Editing a nanobody against the cyanophage baseplate protein gp18

The target is the cyanophage baseplate Pam3 plug gp18 domain-containing protein from Secundilactobacillus.

Target sequence: MAQYDTIPCDPNQLPYEYTIIFDGKAYTLGFQYNEFSDQITVSISDDDGLIAREPLVLKQPIFQAVHYKDRLPLIELMPIDESGNEIEVNIDNLNLTVEIADTSTDLTDVGDDDG

Starting nanobody, numbered sequentially: QVQLVESGGGLVQPGGSLRLSCAASGSILGLFIMGWYRQAPGKQRELVAHIRRRGRAEYADSVKGRFTISRDNAKNTVYLQMNSLKPEDTAVYYCNENPYWGRDYAGVTEDYVTSWGQGTQVTVSS

The predicted pose of the binder on its target:
């Protein structure tokens, strides 16, 4: 079975942001709650500003839009529910049963030294 | 934004053990890689160990088999168990947080570090 690293997102602290370094480049990940759509959204920015903002949808990779390809990191982030019982991403399940996985970090393909 | 406080340093005889702790507080939402660095007088700061949120760790060659890094994400605390201490381990030990995200620790550099602790002195002397 695949085992992925996960990106933290605490729904009790929305909205918030933090810096993350993907592949040597700094980005800002922001997380917001849209009470009208009842969706949690994630944004990614670089030094030039906002690149993309997308809803968190189970099993739907984020930041894959083709027209932003040169600015986006080469990473596959996707909300995953390993329990198999959840139907959506929401305030009650995020960072609990649902986690944002980095599916490019399949640890079954690497040796003991994490690489 | 995040505040890091080290503790557990002290004077110990060669062959002895110490356990360092680093408690994180404040704006702690990232905490991707936590690590220990050390700096001896007249030397540059060097990596000792670092650890990801999922518990994967990497060590400097000079401490492998003697030191163990661990973290308790519920307490936002990272630990360094130091066994079989040698005089060359004498240094100020610093805790940090690094926002680097990648498959390979080779890209991790202290230049990315966003927060450092104040340091705790470890002295190994007979």
């Amino acid at each position: 079975m695949a085992q992925y690293d996960t990106i933290p997102c605490d729904p009790n602290q929305l909205p918030y942001e933090y810096t993350i370094i993907f592949d040597g480049k700094a980005y800002t990940l922001g997380f917001q709650y849209n009470e009208f759509s009842d969706q949690i959204t994630v944004s990614i920015s670089d030094d030039d500003g906002l690149i993309a903002r997308e809803p968190l949808v189970l099993k739907q990779p984020i930041f894959q839009a083709v027209h932003y390809k040169d600015r986006l990191p080469l990473i596959e982030l996707m909300p995953i529910d390993e329990s198999g019982n959840e139907i959506e991403v929401n305030i009650d399940n995020l960072n609990l049963t649902v986690e944002i996985a980095d599916t490019s970090t399949d640890l079954t393909d690497v040796g003991d030294d994490d690489g | 934004q995040v505040q890091l406080v080290e503790s557990g340093g002290g004077l110990v005889q060669p062959g002895g053990s110490l356990r360092l702790s680093c408690a994180a507080s404040g704006s702690i939402l990232g905490l991707f890689i936590m690590g220990w660095y050390r700096q001896a007088p007249g030397k540059q700061r060097e990596l000792v160990a670092h650890i990801r949120r999922r518990g994967r760790a990497e060590y400097a060659d000079s401490v492998k088999g003697r030191f163990t890094i661990s973290r308790d994400n519920a307490k936002n605390t990272v630990y360094l168990q130091m066994n079989s201490l040698k005089p060359e381990d004498t240094a100020v030990y610093y805790c940090n947080e690094n926002p680097y995200w990648g498959r390979d620790y080779a890209g991790v550099t202290e230049d990315y570090v966003t927060s450092w602790g104040q340091g705790t002195q470890v002295t190994v002397s007979s």

All structures and binding effects here are computed estimates that await testing in the laboratory.

Problem. The starting nanobody is the template, the best design so far. Its CDR2 Arg53 rests against target Pro8. What happens on changing arginine 53 to glycine?

Solution. Predicted binding is about the same, so the template stays. Gly53 has no steady partner, but the pose shifts: binder Leu31 reaches target Pro8 and binder Ile28 meets target Tyr18, while binder Leu29 leaves target Tyr16. The new packing may offset the losses.

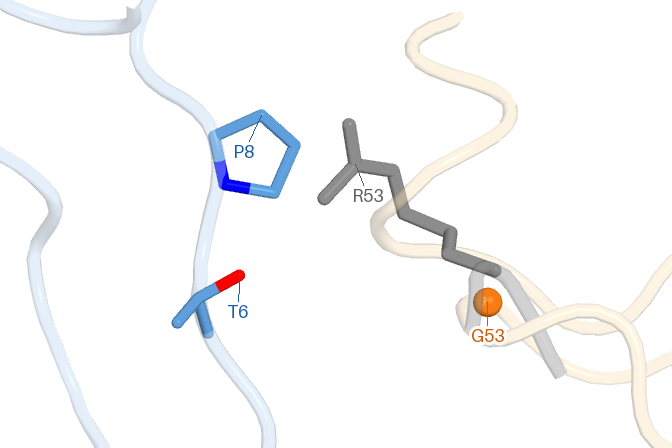
Arginine 53 to glycine near target Thr6 and Pro8, with the old side chain gray, the new orange and the target blue. The close-ups each come from a single predicted structure, whose polar contacts are dashed; a bond that most other predictions lack is treated as absent in the text.

Problem. Binder Leu29 in CDR1 packs against target Gln13 and Tyr16. Pro99 in CDR3 touches target Ile21 and hydrogen-bonds to it backbone to backbone. How does leucine 29 to tyrosine, with proline 99 to glutamate, fare?

Solution. The mutant is predicted to bind more weakly and finds no reliable placement. A charge beside hydrophobic Ile21 may be costly, but the edits cannot be separated.

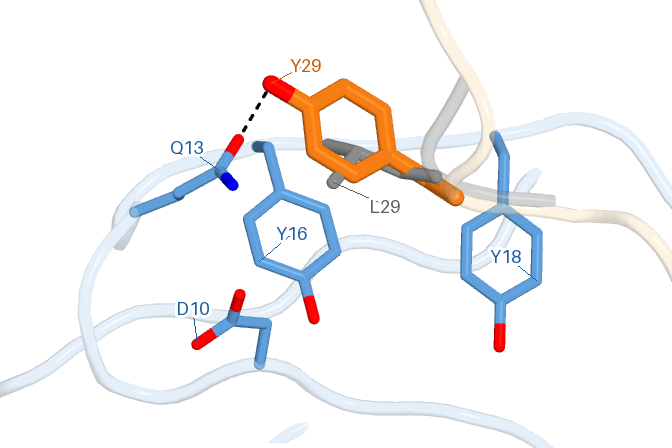
Leucine 29 to tyrosine near target Gln13, Tyr16 and Tyr18.

Problem. What does proline 99 to alanine do to that pairing with target Ile21?

Solution. The score is essentially level, and the template stays. Ala99 keeps the backbone bond and packs against target Thr19 and Ile20. Binder Leu29 gains target Tyr18, while binder Arg52 loses its salt bridge to target Asp5. A small nonpolar residue apparently suffices.

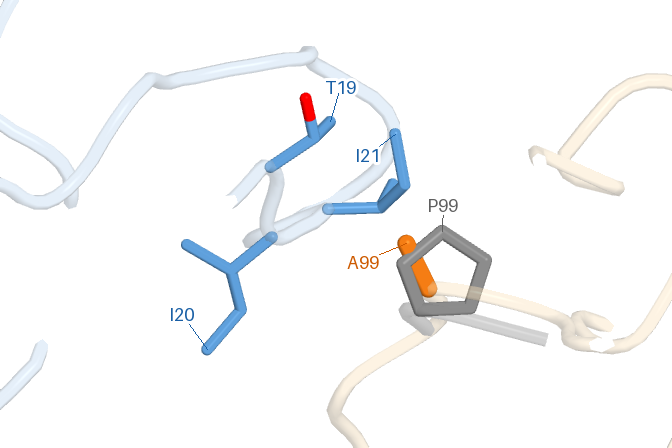
Proline 99 to alanine near target Thr19, Ile20 and Ile21.

Problem. CDR3 Trp101 nestles among target Asp5, Thr6, Ile7, Ile20, Phe22 and Asp102, hydrogen-bonding to Asp102 and, through its backbone, to Ile21. What follows from tryptophan 101 to glycine?

Solution. The edit is predicted to diminish binding, and the docking becomes uncertain. Glycine probably leaves this partly hydrophobic pocket empty and loosens the loop.

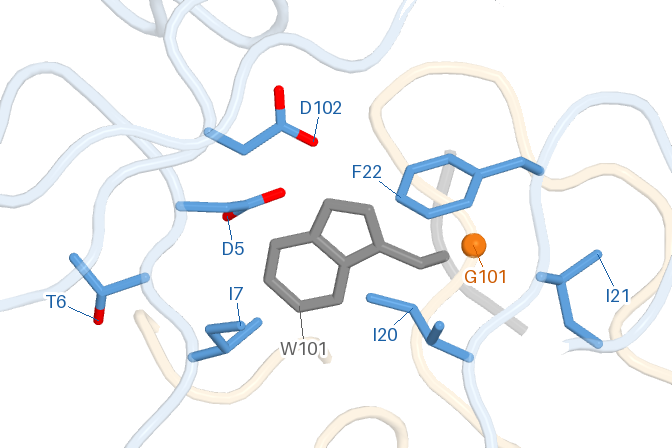
Tryptophan 101 to glycine among target Ile7, Ile20, Phe22 and Asp102.

Problem. CDR2 Arg54 hydrogen-bonds to the backbone of target Tyr4 and forms a salt bridge with target Glu99. What if arginine 54 to tyrosine accompanies proline 99 to methionine, opposite target Ile21?

Solution. This mutant is inferior by the score, with no dependable pose. Losing the charge pair or crowding the target strand could each be responsible.

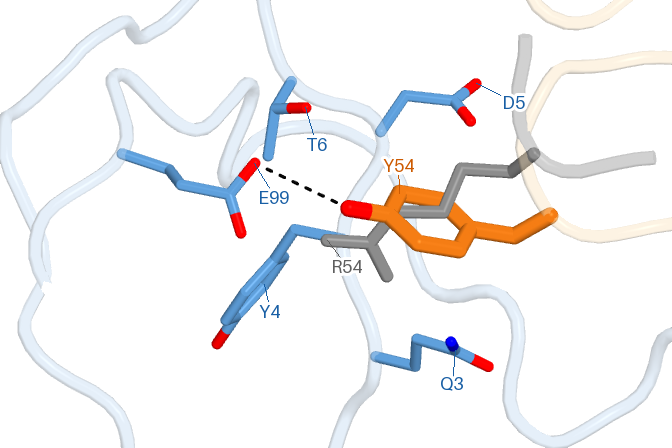
Arginine 54 to tyrosine near target Tyr4, Asp5 and Glu99.

Problem. CDR2 Arg52 forms a salt bridge with target Asp5, and CDR3 Tyr112 lies against target Ile21 and Gly24. What comes of arginine 52 to leucine plus tyrosine 112 to arginine?

Solution. Weaker binding is predicted, and no clear arrangement emerges. Leucine cannot pair with aspartate, and arginine brings charge to a nonpolar patch; either may matter.

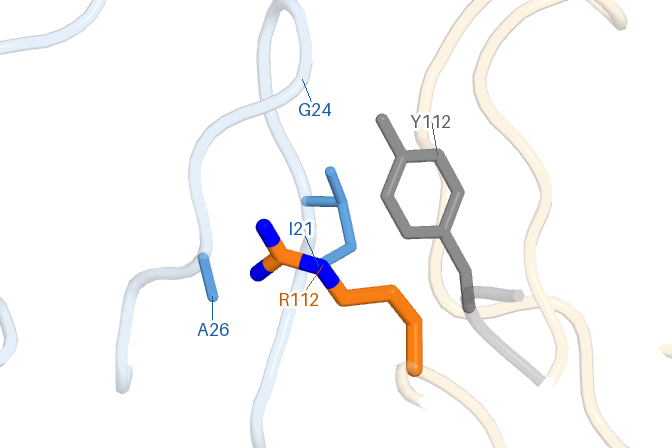
Tyrosine 112 to arginine near target Ile21 and Gly24.

Problem. With binder Pro99 still against target Ile21, how does proline 99 to aspartate compare?

Solution. It is predicted to diminish binding, leaving the pose unresolved. Since alanine is tolerated, the likely trouble is burying a carboxylate rather than losing the ring.

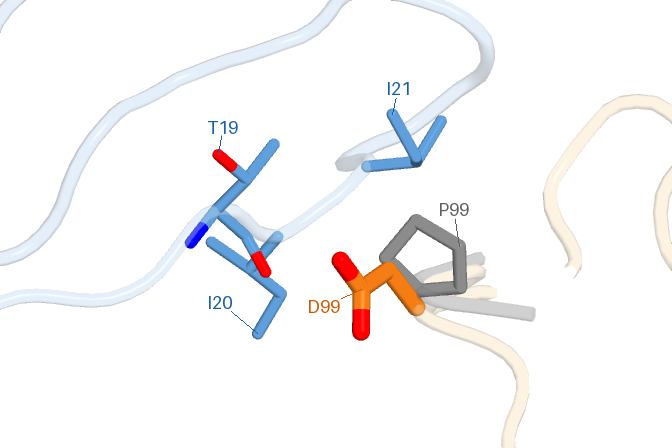
Proline 99 to aspartate near target Thr19, Ile20 and Ile21.

Problem. In CDR3, Arg103 touches target Thr105, and Gly107 has no steady partner. What results from arginine 103 to tyrosine with glycine 107 to lysine?

Solution. The mutant is predicted to bind far more tightly and becomes the template. Tyr103 packs against target Asp5, Thr105 and the helical Leu107 and Val110, and hydrogen-bonds to target Asp102. Lys107 makes no lasting contact. The ring is the likelier contributor, though neither edit is tested alone.

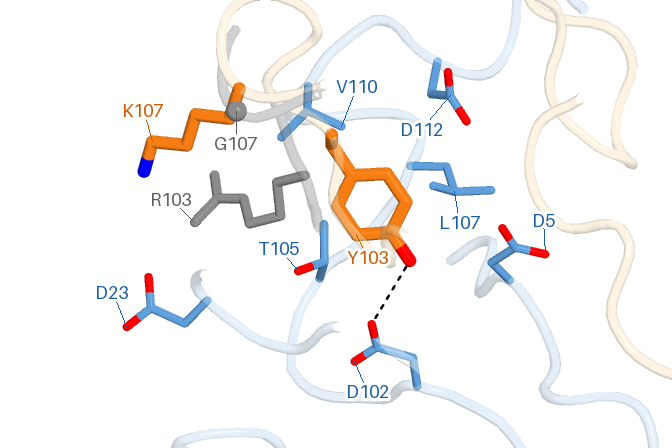
Arginine 103 to tyrosine and glycine 107 to lysine, with target Asp102, Thr105, Leu107 and Val110.

Problem. In this template, binder Arg54 leans on target Asp5, while CDR1 Leu31 has no steady contact. What about leucine 31 to proline with arginine 54 to glycine?

Solution. The pair is inferior by the score. Neither new residue holds the target, binder Leu29 leaves target Gln13, and binder Tyr103 loses its bond to target Asp102. Both edits alter backbone flexibility, which may unsettle the loops.

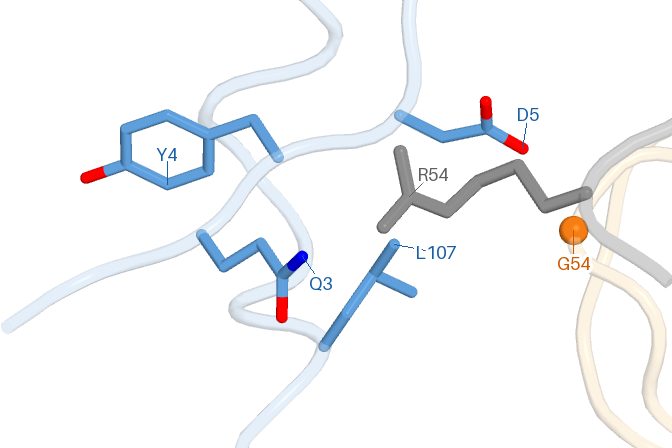
Arginine 54 to glycine near target Tyr4, Asp5 and Leu107.

Problem. Binder Leu29 still touches target Gln13 and Tyr16. What does leucine 29 to phenylalanine do?

Solution. It is predicted to boost binding and is carried into the template. Phe29 has no steady contact, so any benefit seems indirect. Binder Tyr103 trades packing on target Asp5 and its bond to Asp102 for a bond to Asp5 and packing on Asp112. Binder Thr114 reaches target Thr19, and binder Arg53 leaves target Pro8.

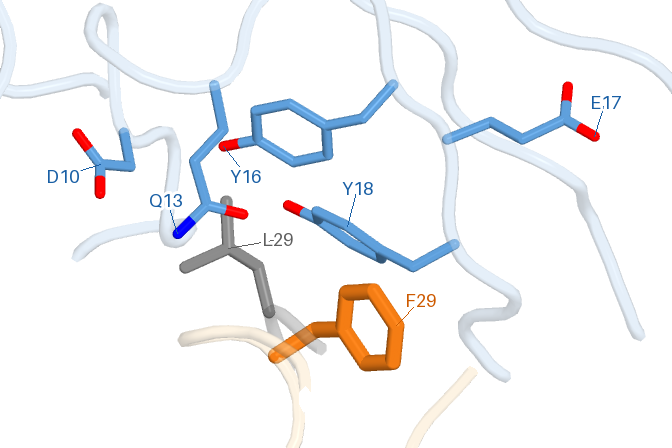
Leucine 29 to phenylalanine near target Gln13, Tyr16 and Tyr18.

Problem. Binder Tyr112 covers target Ile21 and Gly24. How does tyrosine 112 to asparagine fare?

Solution. Much weaker binding is predicted. Asn112 touches only Ile21, and the pose moves. Binder Arg52 and Arg53 regain target Asp5 and Pro8, but binder Arg54 and Tyr103 leave target Leu107, and binder Arg56 loses its bond to target Gly111. The broad ring probably steadies the whole interface.

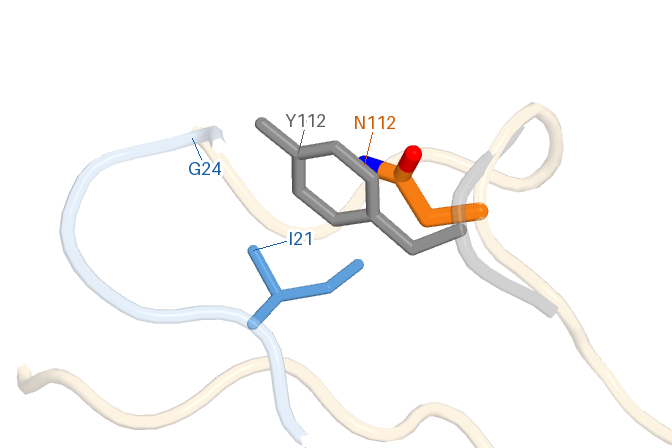
Tyrosine 112 to asparagine near target Ile21 and Gly24.

Problem. Binder Tyr103 bonds to target Asp5 and packs on Thr105, Leu107, Val110 and Asp112. What if tyrosine 103 to phenylalanine joins tyrosine 112 to glutamate, opposite target Ile21 and Gly24?

Solution. The mutant is far inferior by the score and lacks a trustworthy pose. Losing the ring at 112 could suffice, so the value of the Tyr103 hydroxyl remains open.

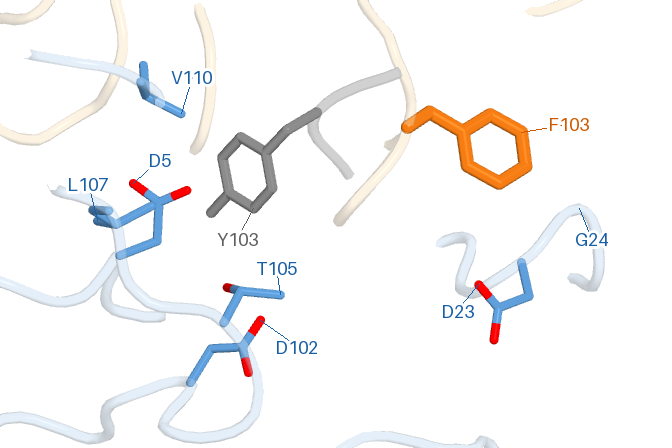
Tyrosine 103 to phenylalanine near target Asp5, Thr105, Leu107 and Val110.

Problem. CDR2 Arg56 hydrogen-bonds to the backbones of target Val110 and Gly111 and touches Asp112; binder Pro99 packs on target Thr19 and Ile21. What follows from arginine 56 to histidine with proline 99 to threonine?

Solution. Together they are predicted to diminish binding greatly. His56 touches Val110 but bonds only to Gly111, and Thr99 keeps just the backbone bond to Ile21. The pose shifts, bringing binder Phe29 onto target Gln13 and Tyr16 but pulling Tyr103 from target Asp5 and Tyr112 from target Gly24. Shorter reach at 56 or poorer packing at 99 could explain it.

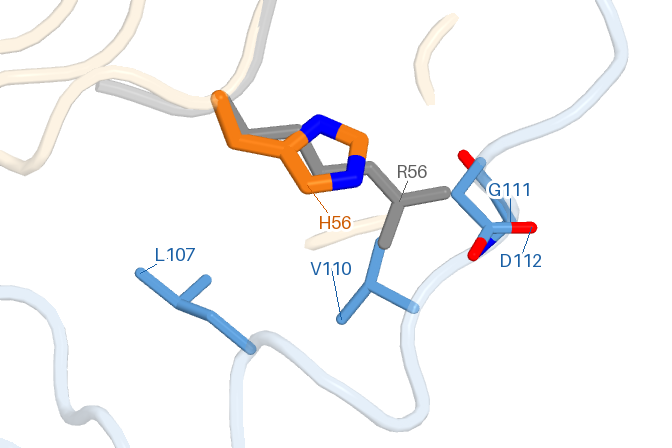
Arginine 56 to histidine near target Val110, Gly111 and Asp112, with the old binder laid onto the new pose.

Problem. CDR1 Ser27 grazes target Gln13, and binder Trp101 fills its pocket by target Ile7, Ile20 and Phe22. What does serine 27 to asparagine with tryptophan 101 to glycine give?

Solution. The mutant is predicted to bind far more weakly, with no settled placement. Removing the tryptophan, already costly alone, is the probable cause.

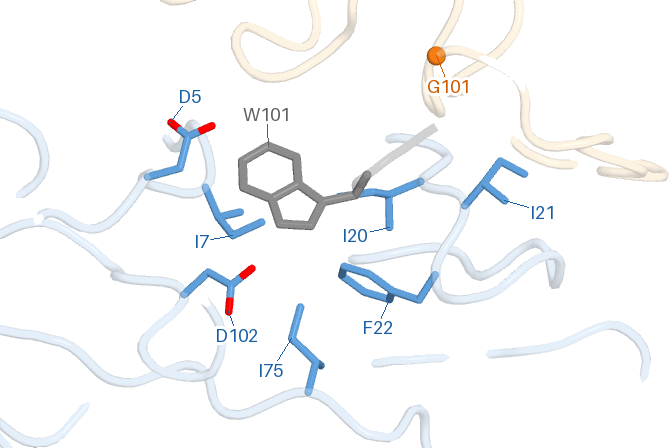
Tryptophan 101 to glycine near target Ile7, Ile20 and Phe22, with the mutant laid onto the template's pose.

Problem. CDR1 Phe32 rests on target Tyr18 and Ile20, and CDR3 Thr114 on target Thr19. How does phenylalanine 32 to glutamate with threonine 114 to asparagine compare?

Solution. It is much inferior by the score, and its docking is doubtful. Glutamate likely suits this hydrophobic strand poorly, though Asn114 may contribute.

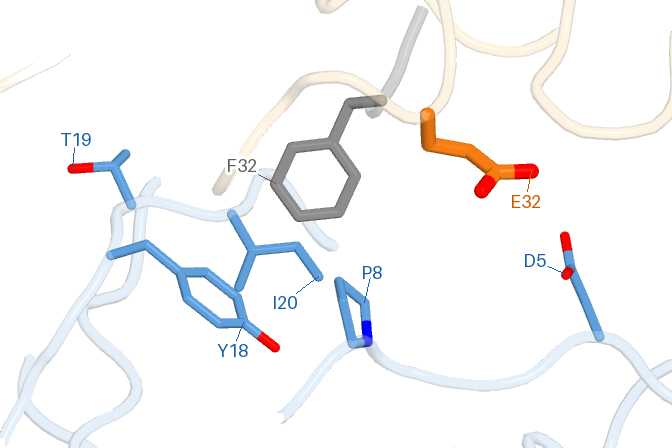
Phenylalanine 32 to glutamate near target Tyr18 and Ile20, with the mutant laid onto the template's pose.

Problem. What does phenylalanine 32 to methionine do against the same target Tyr18 and Ile20?

Solution. Binding is predicted to weaken, so the template stays. Met32 keeps Ile20 but misses Tyr18, and binder Thr114 leaves target Thr19. A flat ring seems to span this surface better than a flexible chain.

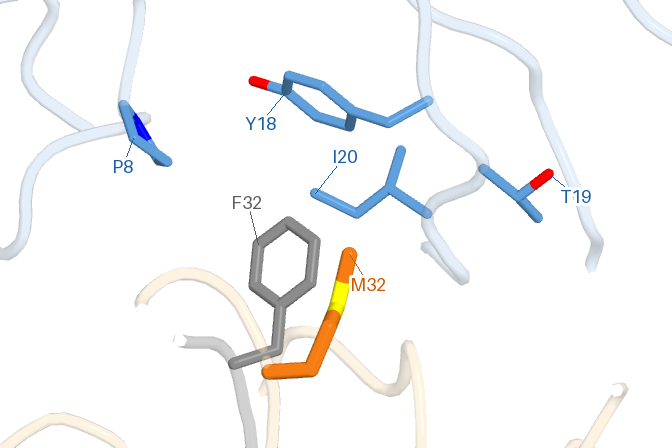
Phenylalanine 32 to methionine near target Tyr18, Thr19 and Ile20.

The best design carries leucine 29 to phenylalanine, arginine 103 to tyrosine and glycine 107 to lysine. It is far superior to the start by the score, with moderate confidence in its predicted interface.

Final sequence: QVQLVESGGGLVQPGGSLRLSCAASGSIFGLFIMGWYRQAPGKQRELVAHIRRRGRAEYADSVKGRFTISRDNAKNTVYLQMNSLKPEDTAVYYCNENPYWGYDYAKVTEDYVTSWGQGTQVTVSS

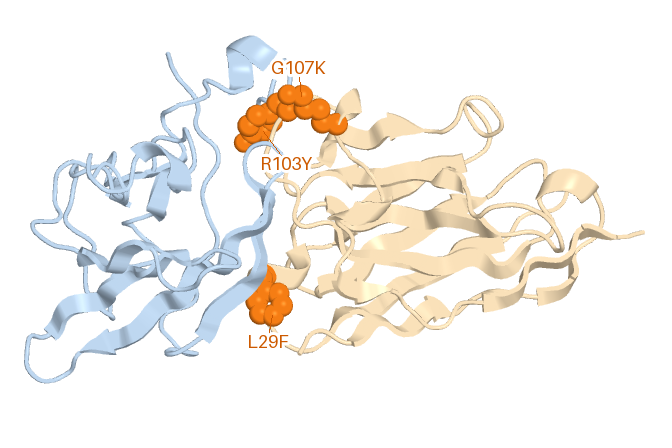
The final complex, with the target pale blue, the binder pale orange and the changed side chains as orange spheres.

The predictions favor aromatic binder residues along the target's strands: Trp101 by Ile20, Phe22 and Asp102, Phe32 on Tyr18 and Ile20, and Tyr112 over Ile21 and Gly24. They also favor Tyr103 against target Leu107 and Val110, introduced alongside Lys107, and Phe29, despite its lack of steady contact. Binder position 99 suits proline or alanine, with its backbone bonded to target Ile21. Binder Arg54 and Arg56 complement the target's acidic tail, though neither is tested alone. The predictions argue against shrinking the rings at 32, 101 and 112, or placing charge against the hydrophobic strand.